# An antibody Fv against a Prevotella Fic family protein

The surface this antibody covers on its target, a Fic family protein from Prevotella, spans two helices, the loop between them and residues near the C-terminus of the sequence shown. The heavy chain (HC) lies mainly along the first helix, and the light chain (LC) along the second. All structures and binding outcomes here are computational predictions, and none has been checked by experiment.

Target sequence: MMPTSNHQQKEVLTALLTGERHIQKLMNVCGYKDRDSFRKSVLNVMIEKEWVTMTLPDKPKSKSQRYVITEKDKKEI

Starting design: VH: EVQLVESGGGLVKPGGSLRLSCAASGYTSDFVPFHWVRQAPGKGLEWIGYILPLFGISHYNEKFKTRFTISVDKAKNSAYLQMNSLRAEDTAVYYCTRQGDTSDDFEYWGQGTLVTVSS VL: DIQMTQSPSSLSASVGDRVTITCRASEDIYDSLAWYQQKPGKVPKLLIYDADKLQTGVPSRFSGTGSGTDYTLTISSLQPEDVATYFCQQSLSVPYTFGQGTKLEIK

Computed backbone of the complex, before any changes:
């Protein structure tokens, strides 16, 4: 069963099912312009649920930071 | 081995409609989008849109959104492009594509199906 | 829409030459850039993804570089079988857009 009915969470998962992505890509698929709003409303929620994780967790603001779907989330799909 | 086969192309008069099909084999994942891309004779590539079978999420190039609809049949591992109100400028080879294990890049391409819109 | 400006539109080179093709995006695309090769009469083939990563099965003479808005495809030593049209493509933002193509010929 799909773990979320939230459309924006589905957009993020859709982008991440085929690889890791920069936050700007995730914002674009969700229609967000403001990065802080996107982090609060969508991304951090998904990270807290362990659906998404950072590739560079020790450097959260790195320009090289990418986001990836977790093995836990892959199994629940 | 992943294969994509388009069909449904042909000759149609302006104002007509066609439905293109893309049958996928060897890679039957609902987790990977189907994309449609076209190429007019002697011209470049133009992205039309995609659909993800798992969620039914789709995105379109706004240029086509009012006339073209992408759909998927998960049981048949197939995607479709419904084209309405066709114009001469829609004459092109239409490709079905899918990503592989890489980011949004099109690793797999079908052979294409030709659509000719002419009086 | 993010416009992709590719140059040159065509070029002619000799076997063994180093060939470069450039692609400029109208805004930052965060390395979301692919390069495709289309040989005459064939379908496009992915060469490079994420700006600088070589697709499996692609000869190592192909490489990609760049960041931000400026990207380059390089063929280090041109071979006869590299006659093709080359396209760049951004995938940061819908609609995904391609460059107009670079037709590469052998002298």

Numbering runs sequentially along each chain rather than following an antibody scheme. Binder residues are marked HC or LC, and unmarked residues belong to the target. Each variant is built on, and compared with, the best design so far.

## CDR-H2 and CDR-H3

For HC Leu54 to Lys, HC His59 to Gln and HC Gly100 to Lys together, the predicted binding verdict is strongly unfavorable. Originally, HC Leu54 packs against Ile77, HC His59 hydrogen-bonds to Glu11, and HC Gly100 grazes Thr18. The variant cannot be placed reliably on the target. Added positive charge may suit this lysine-rich surface poorly, but no single substitution can be blamed.

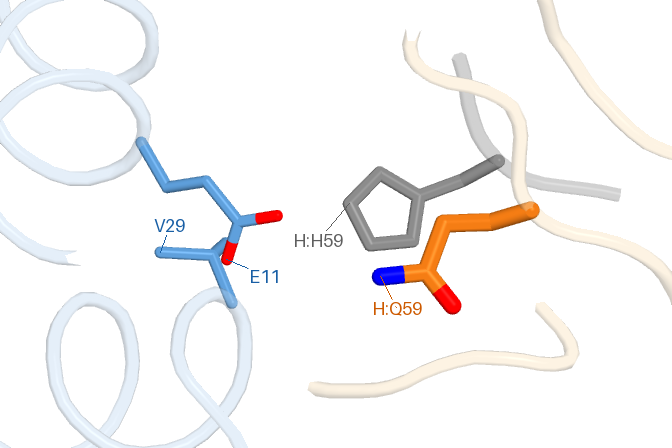
HC His59 to Gln beside Glu11 and Val29, with the old side chain in gray, the new one in orange and target residues in blue. Here and below, any dashes link polar atoms that lie close in one sampled model; some don't hold up in repeat predictions, and the text doesn't count them.

A variant with HC Tyr50 to Leu, HC Ser103 to Gly and LC Tyr96 to Glu should come out far behind the starting design. HC Gly103 turns light contact with Thr18 and Arg21 into a backbone hydrogen bond with Thr18. However, HC position 50 loses its slight contact with Thr14, and LC position 96 its hydrogen bond to Lys25. Heavy-chain packing on Leu13, Thr18 and Ile77 also disappears, suggesting a broadly loosened interface.

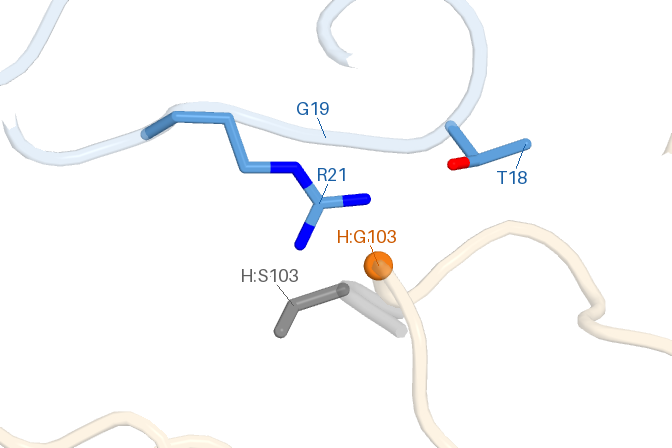
HC Ser103 to Gly, with Thr18, Gly19 and Arg21.

## Position 31 of each chain and its surroundings

Predicted affinity following LC Asp31 to Glu is essentially unchanged. The aspartate only brushes Arg66, whereas the longer glutamate forms a salt bridge with it. An exposed ion pair may barely repay the cost of shedding water and ordering flexible side chains. The substitution is not kept.

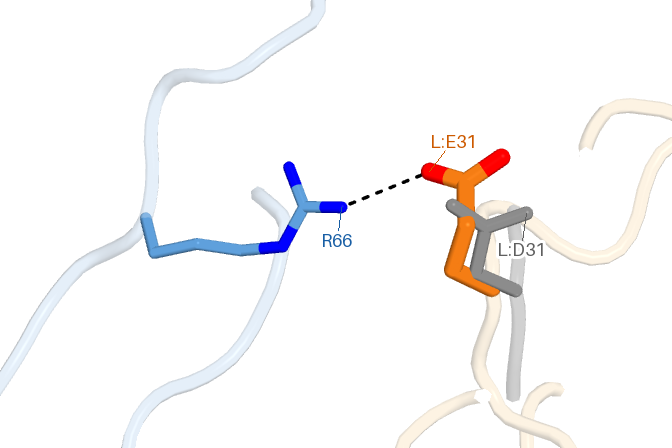
LC Asp31 to Glu, with Arg66.

As a result of HC Phe31 to Tyr, HC Gly100 to Phe and LC Leu92 to Ile, the design is predicted to gain affinity. HC Phe31 packs on Leu17 and Ile77, and the tyrosine's hydroxyl allows a hydrogen bond to the Ile77 backbone. HC Phe100, like the glycine, only grazes Thr18. LC Ile92 preserves the packing on Gln24 and Lys25 and the backbone hydrogen bond to Asn28. The new bond is a plausible cause, though it is not tested in isolation. All three substitutions are carried forward.

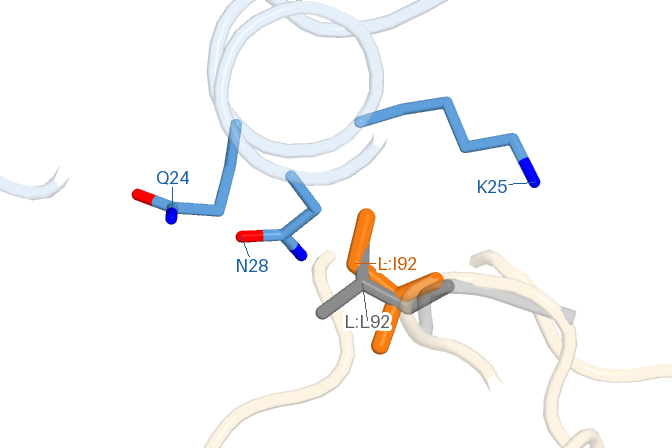
LC Leu92 to Ile, with Gln24, Lys25 and Asn28.

## HC Phe55 and the light-chain loops

Applied to this design, HC Phe55 to Leu is predicted to be severely detrimental to binding. The phenylalanine rests on Lys10 and Leu13, and with leucine no dependable complex emerges. Since leucine is also nonpolar, this site appears to need the size or flat face of the ring.

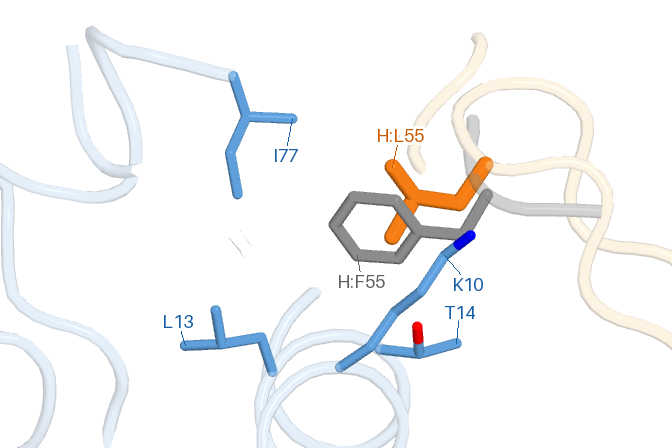
HC Phe55 to Leu, with Lys10, Leu13, Thr14 and Ile77.

For HC Thr102 to Tyr with LC Ile92 to Glu, the computed verdict is strongly unfavorable. HC Thr102 lies against Gly19, LC Ile92 packs on Gln24 and Lys25, and the variant has no well-defined binding position. Tyrosine might crowd the target loop, or glutamate might be a poor replacement for nonpolar packing, but these possibilities cannot be separated.

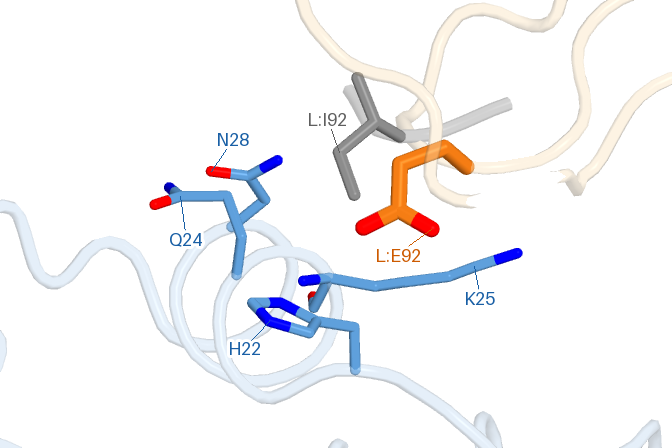
LC Ile92 to Glu, with His22, Gln24, Lys25 and Asn28.

Combining HC Thr102 to Gly, LC Tyr30 to Asn and LC Asp31 to Tyr should leave the binder far behind the best design so far. The substitutions remove the side chain against Gly19, the ring on His22 and Gln24, and the charge of LC Asp31, which in this background forms a salt bridge with Arg66. The model finds no reliable placement, and any of these losses could contribute.

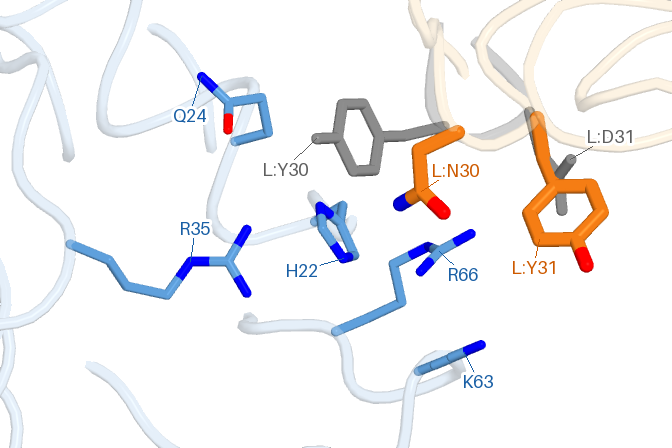
LC Tyr30 to Asn and LC Asp31 to Tyr, with His22, Gln24, Arg35, Lys63 and Arg66.

Modelled affinity after HC Tyr50 to Val, LC Asp31 to Gly and LC Tyr96 to Trp is much lower. The slight Thr14 contact and the Arg66 salt bridge vanish, and LC Trp96 merely brushes Lys25 where tyrosine forms a hydrogen bond. HC Tyr31 also loses its bond to Ile77, and HC His59 its packing on Glu11. Gains from HC Ser103 to the Thr18 backbone and from HC Asp104 to Lys25 apparently cannot compensate. Both variants replacing HC Tyr50 fare badly, so it may support neighboring loops, although each carries other changes.

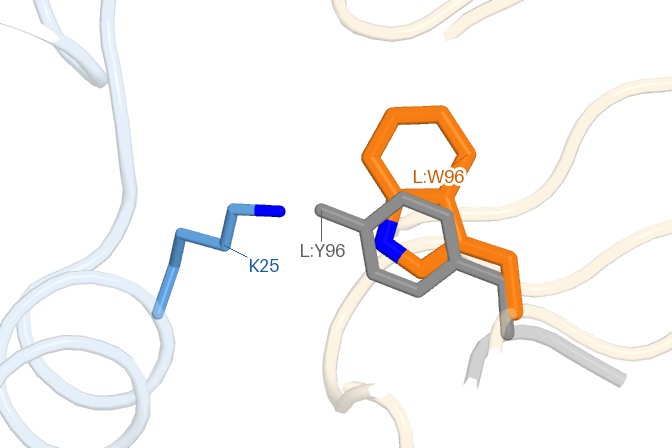
LC Tyr96 to Trp, with Lys25.

## From Lys10 to Thr18, and across to Arg66

As a result of HC Pro33 to Ala, much of the predicted affinity is lost. The proline packs on Thr18, and without it the bound arrangement becomes uncertain. Its ring probably both supplies a snug contact and restrains the shape of CDR-H1.

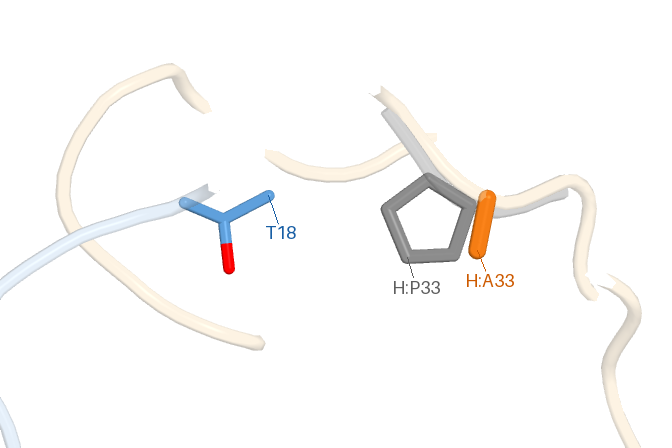
HC Pro33 to Ala, with Thr18.

Together, HC Phe55 to Gln, HC Asp101 to His and LC Tyr96 to Glu are predicted to be highly detrimental. Beforehand, these positions provide packing on Lys10 and Leu13, glancing contacts around Thr18 and Lys74, and a hydrogen bond to Lys25, respectively. Afterwards there is no trustworthy complex. Given the leucine result, losing HC Phe55 could be sufficient, so little can be inferred about the other two.

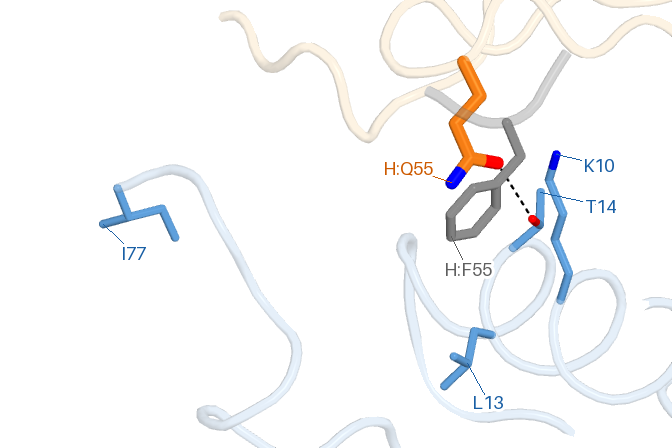
HC Phe55 to Gln, with Lys10, Leu13, Thr14 and Ile77.

For LC Asp31 to Glu, now in the background containing HC Tyr31, the predicted verdict is neutral. Both acids form a salt bridge with Arg66, so the extra length seems to add little. The aspartate stays.

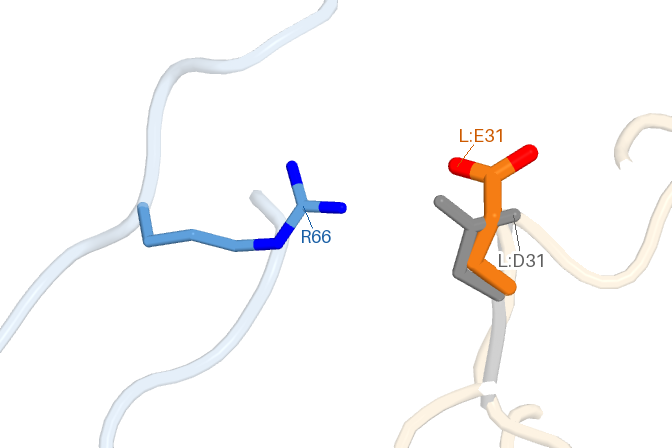
LC Asp31 to Glu, with Arg66.

With HC Ile57 to Val, HC Asp101 to Glu and LC Ser93 to Gly, the variant should fall behind the best design so far. The shorter HC Val57 keeps Lys10 and Thr14 but no longer packs on Glu11. HC Glu101 stays peripheral and loses touch with Gly19, while LC position 93 still only grazes Asn28. HC His59 gains packing on Val29, and HC Gln99 a hydrogen bond to Thr18. Thinner coverage of the first helix is one possible reason for the decline.

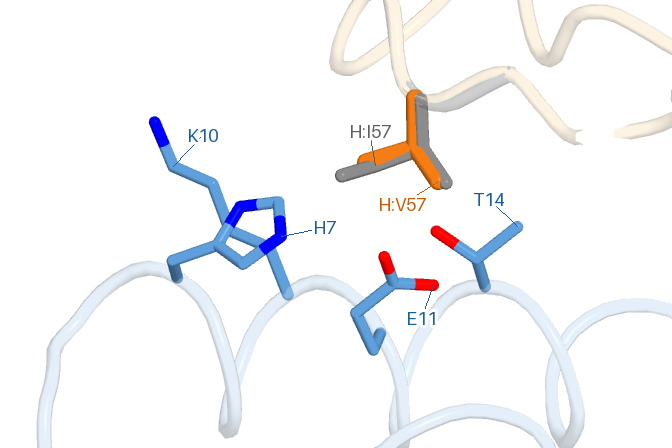
HC Ile57 to Val, with His7, Lys10, Glu11 and Thr14.

Computed affinity following HC Tyr31 to Trp and HC Phe55 to Glu is far lower. HC Trp31 spreads over Lys10, Leu13, Leu17 and Ile77 but gives up the hydrogen bond to the Ile77 backbone. HC Glu55 forms a salt bridge with Lys10 and a hydrogen bond to His7 while leaving Leu13. Further contacts appear elsewhere, including a salt bridge from LC Asp50 to Arg21, though HC His59 stops packing on Glu11. The many new contacts do not explain the result, which nevertheless agrees with the other replacements of HC Phe55.

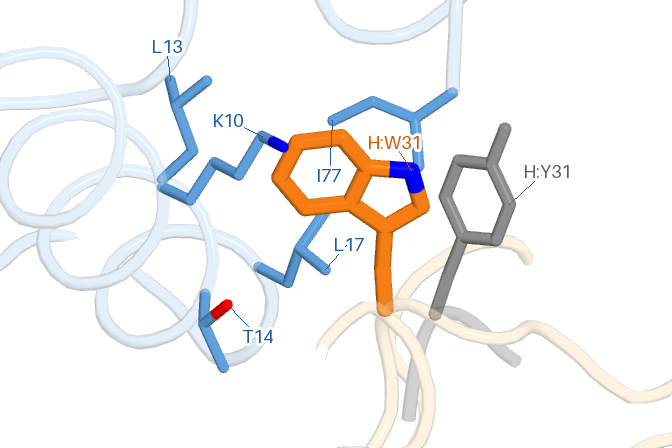
HC Tyr31 to Trp, with Lys10, Leu13, Leu17, Thr14 and Ile77, and the old binder superposed on the new pose.

As a result of HC Tyr31 to Asp, predicted affinity is lost. The aspartate touches Leu17 but lacks the hydrogen bond to Ile77. It is probably too short to reach that backbone, and its charge is a poor match for a nonpolar neighbor.

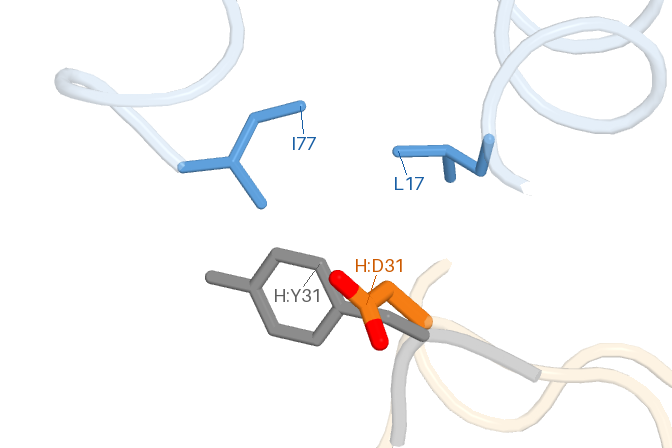
HC Tyr31 to Asp, with Leu17 and Ile77.

## The interhelical loop and Lys25

The pair HC Asp101 to Leu and LC Asp31 to Glu is predicted to benefit binding. Where HC Asp101 only skims Leu17, Thr18, Gly19 and Lys74, HC Leu101 makes a backbone-to-backbone hydrogen bond with Gly19. LC Glu31 maintains the Arg66 salt bridge. Because that substitution is neutral by itself in this background, the leucine probably supplies the gain, perhaps because an uncharged, nonpolar side chain lets CDR-H3 settle against the target loop. Both are carried forward.

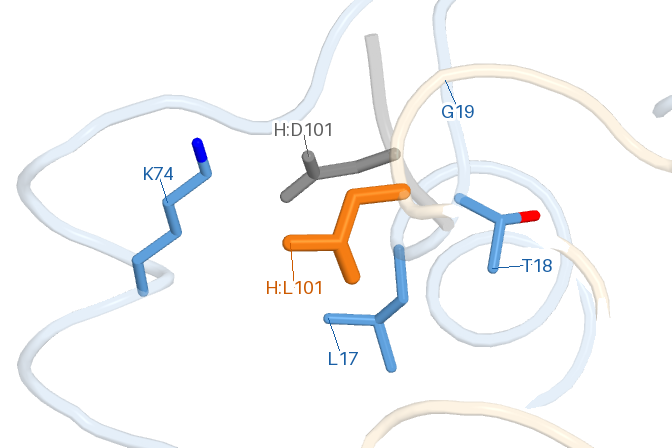
HC Asp101 to Leu, with Leu17, Thr18, Gly19 and Lys74.

For HC Leu52 to Thr with HC Asp104 to Tyr, the modelled verdict is neutral. HC Thr52 still packs on Thr14, while HC Tyr104 gives up the salt bridges to Arg21 and Lys25 and finds no stable partner. HC His59 gains packing on Val29, and HC Phe55 loses Leu13. Those salt bridges therefore seem dispensable, unless the changes offset one another. Neither substitution is kept.

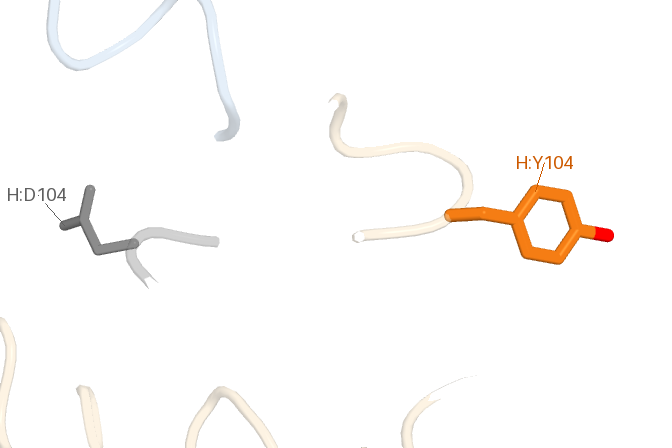
HC Asp104 to Tyr, with the old binder superposed on the new pose and no target residue near enough to draw.

Tested alone, LC Tyr96 to Glu should come out ahead of the best design so far. A salt bridge replaces the hydrogen bond to Lys25, and HC Ile57 gains packing on Thr14. Lys25 is also held by LC Ser91 and LC Ile92, so its charge may be well positioned for pairing. The earlier setbacks involving this glutamate thus probably reflect the accompanying substitutions or a different background. It is kept.

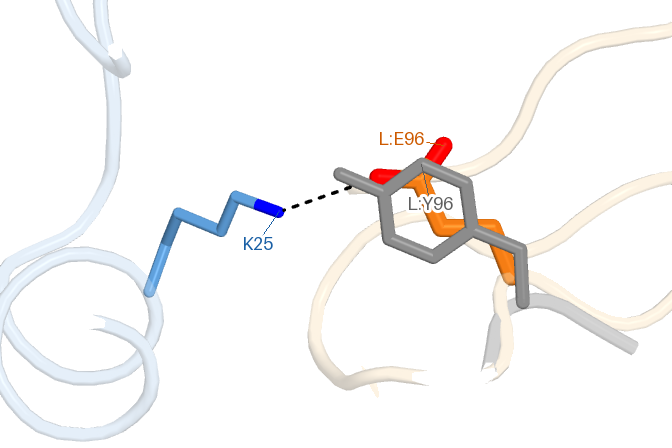
LC Tyr96 to Glu, with Lys25.

## The assembled interface

This last variant is the best overall, with a confidently modelled interface and far better predicted binding than the start. It carries HC Tyr31, Phe100 and Leu101, and LC Glu31, Ile92 and Glu96. In its model, HC Phe100 packs on Leu17 and Thr18, and the backbone bond of HC Leu101 is made with Thr18.

Final design: VH: EVQLVESGGGLVKPGGSLRLSCAASGYTSDYVPFHWVRQAPGKGLEWIGYILPLFGISHYNEKFKTRFTISVDKAKNSAYLQMNSLRAEDTAVYYCTRQFLTSDDFEYWGQGTLVTVSS VL: DIQMTQSPSSLSASVGDRVTITCRASEDIYESLAWYQQKPGKVPKLLIYDADKLQTGVPSRFSGTGSGTDYTLTISSLQPEDVATYFCQQSISVPETFGQGTKLEIK

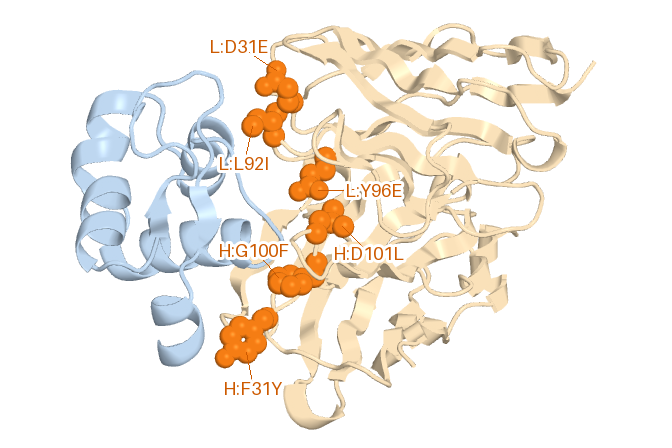
The whole final complex, with the target in pale blue, the binder in pale orange and side chains that differ from the start as orange spheres.

Along the first helix, the predictions favor close, largely nonpolar packing. The clearest preferences are for phenylalanine at HC 55 over Lys10 and Leu13, proline at HC 33 against Thr18, and tyrosine rather than aspartate at HC 31, covering Leu17 and bonding to the Ile77 backbone. Leucine appears preferable to an acid at HC 101. HC Ile57 and HC His59 complete this face around Glu11, though neither is tested alone.

On the light-chain side, the predictions favor glutamate at LC 96 opposite Lys25 and accept either acid at LC 31 opposite Arg66. The better designs also retain LC Tyr30 on His22 and Gln24, and a branched nonpolar residue at LC 92. They argue against shrinking HC Phe55 or HC Pro33, against trading heavy-chain aromatic rings for acids, and, more tentatively, against replacing HC Tyr50 or HC Thr102.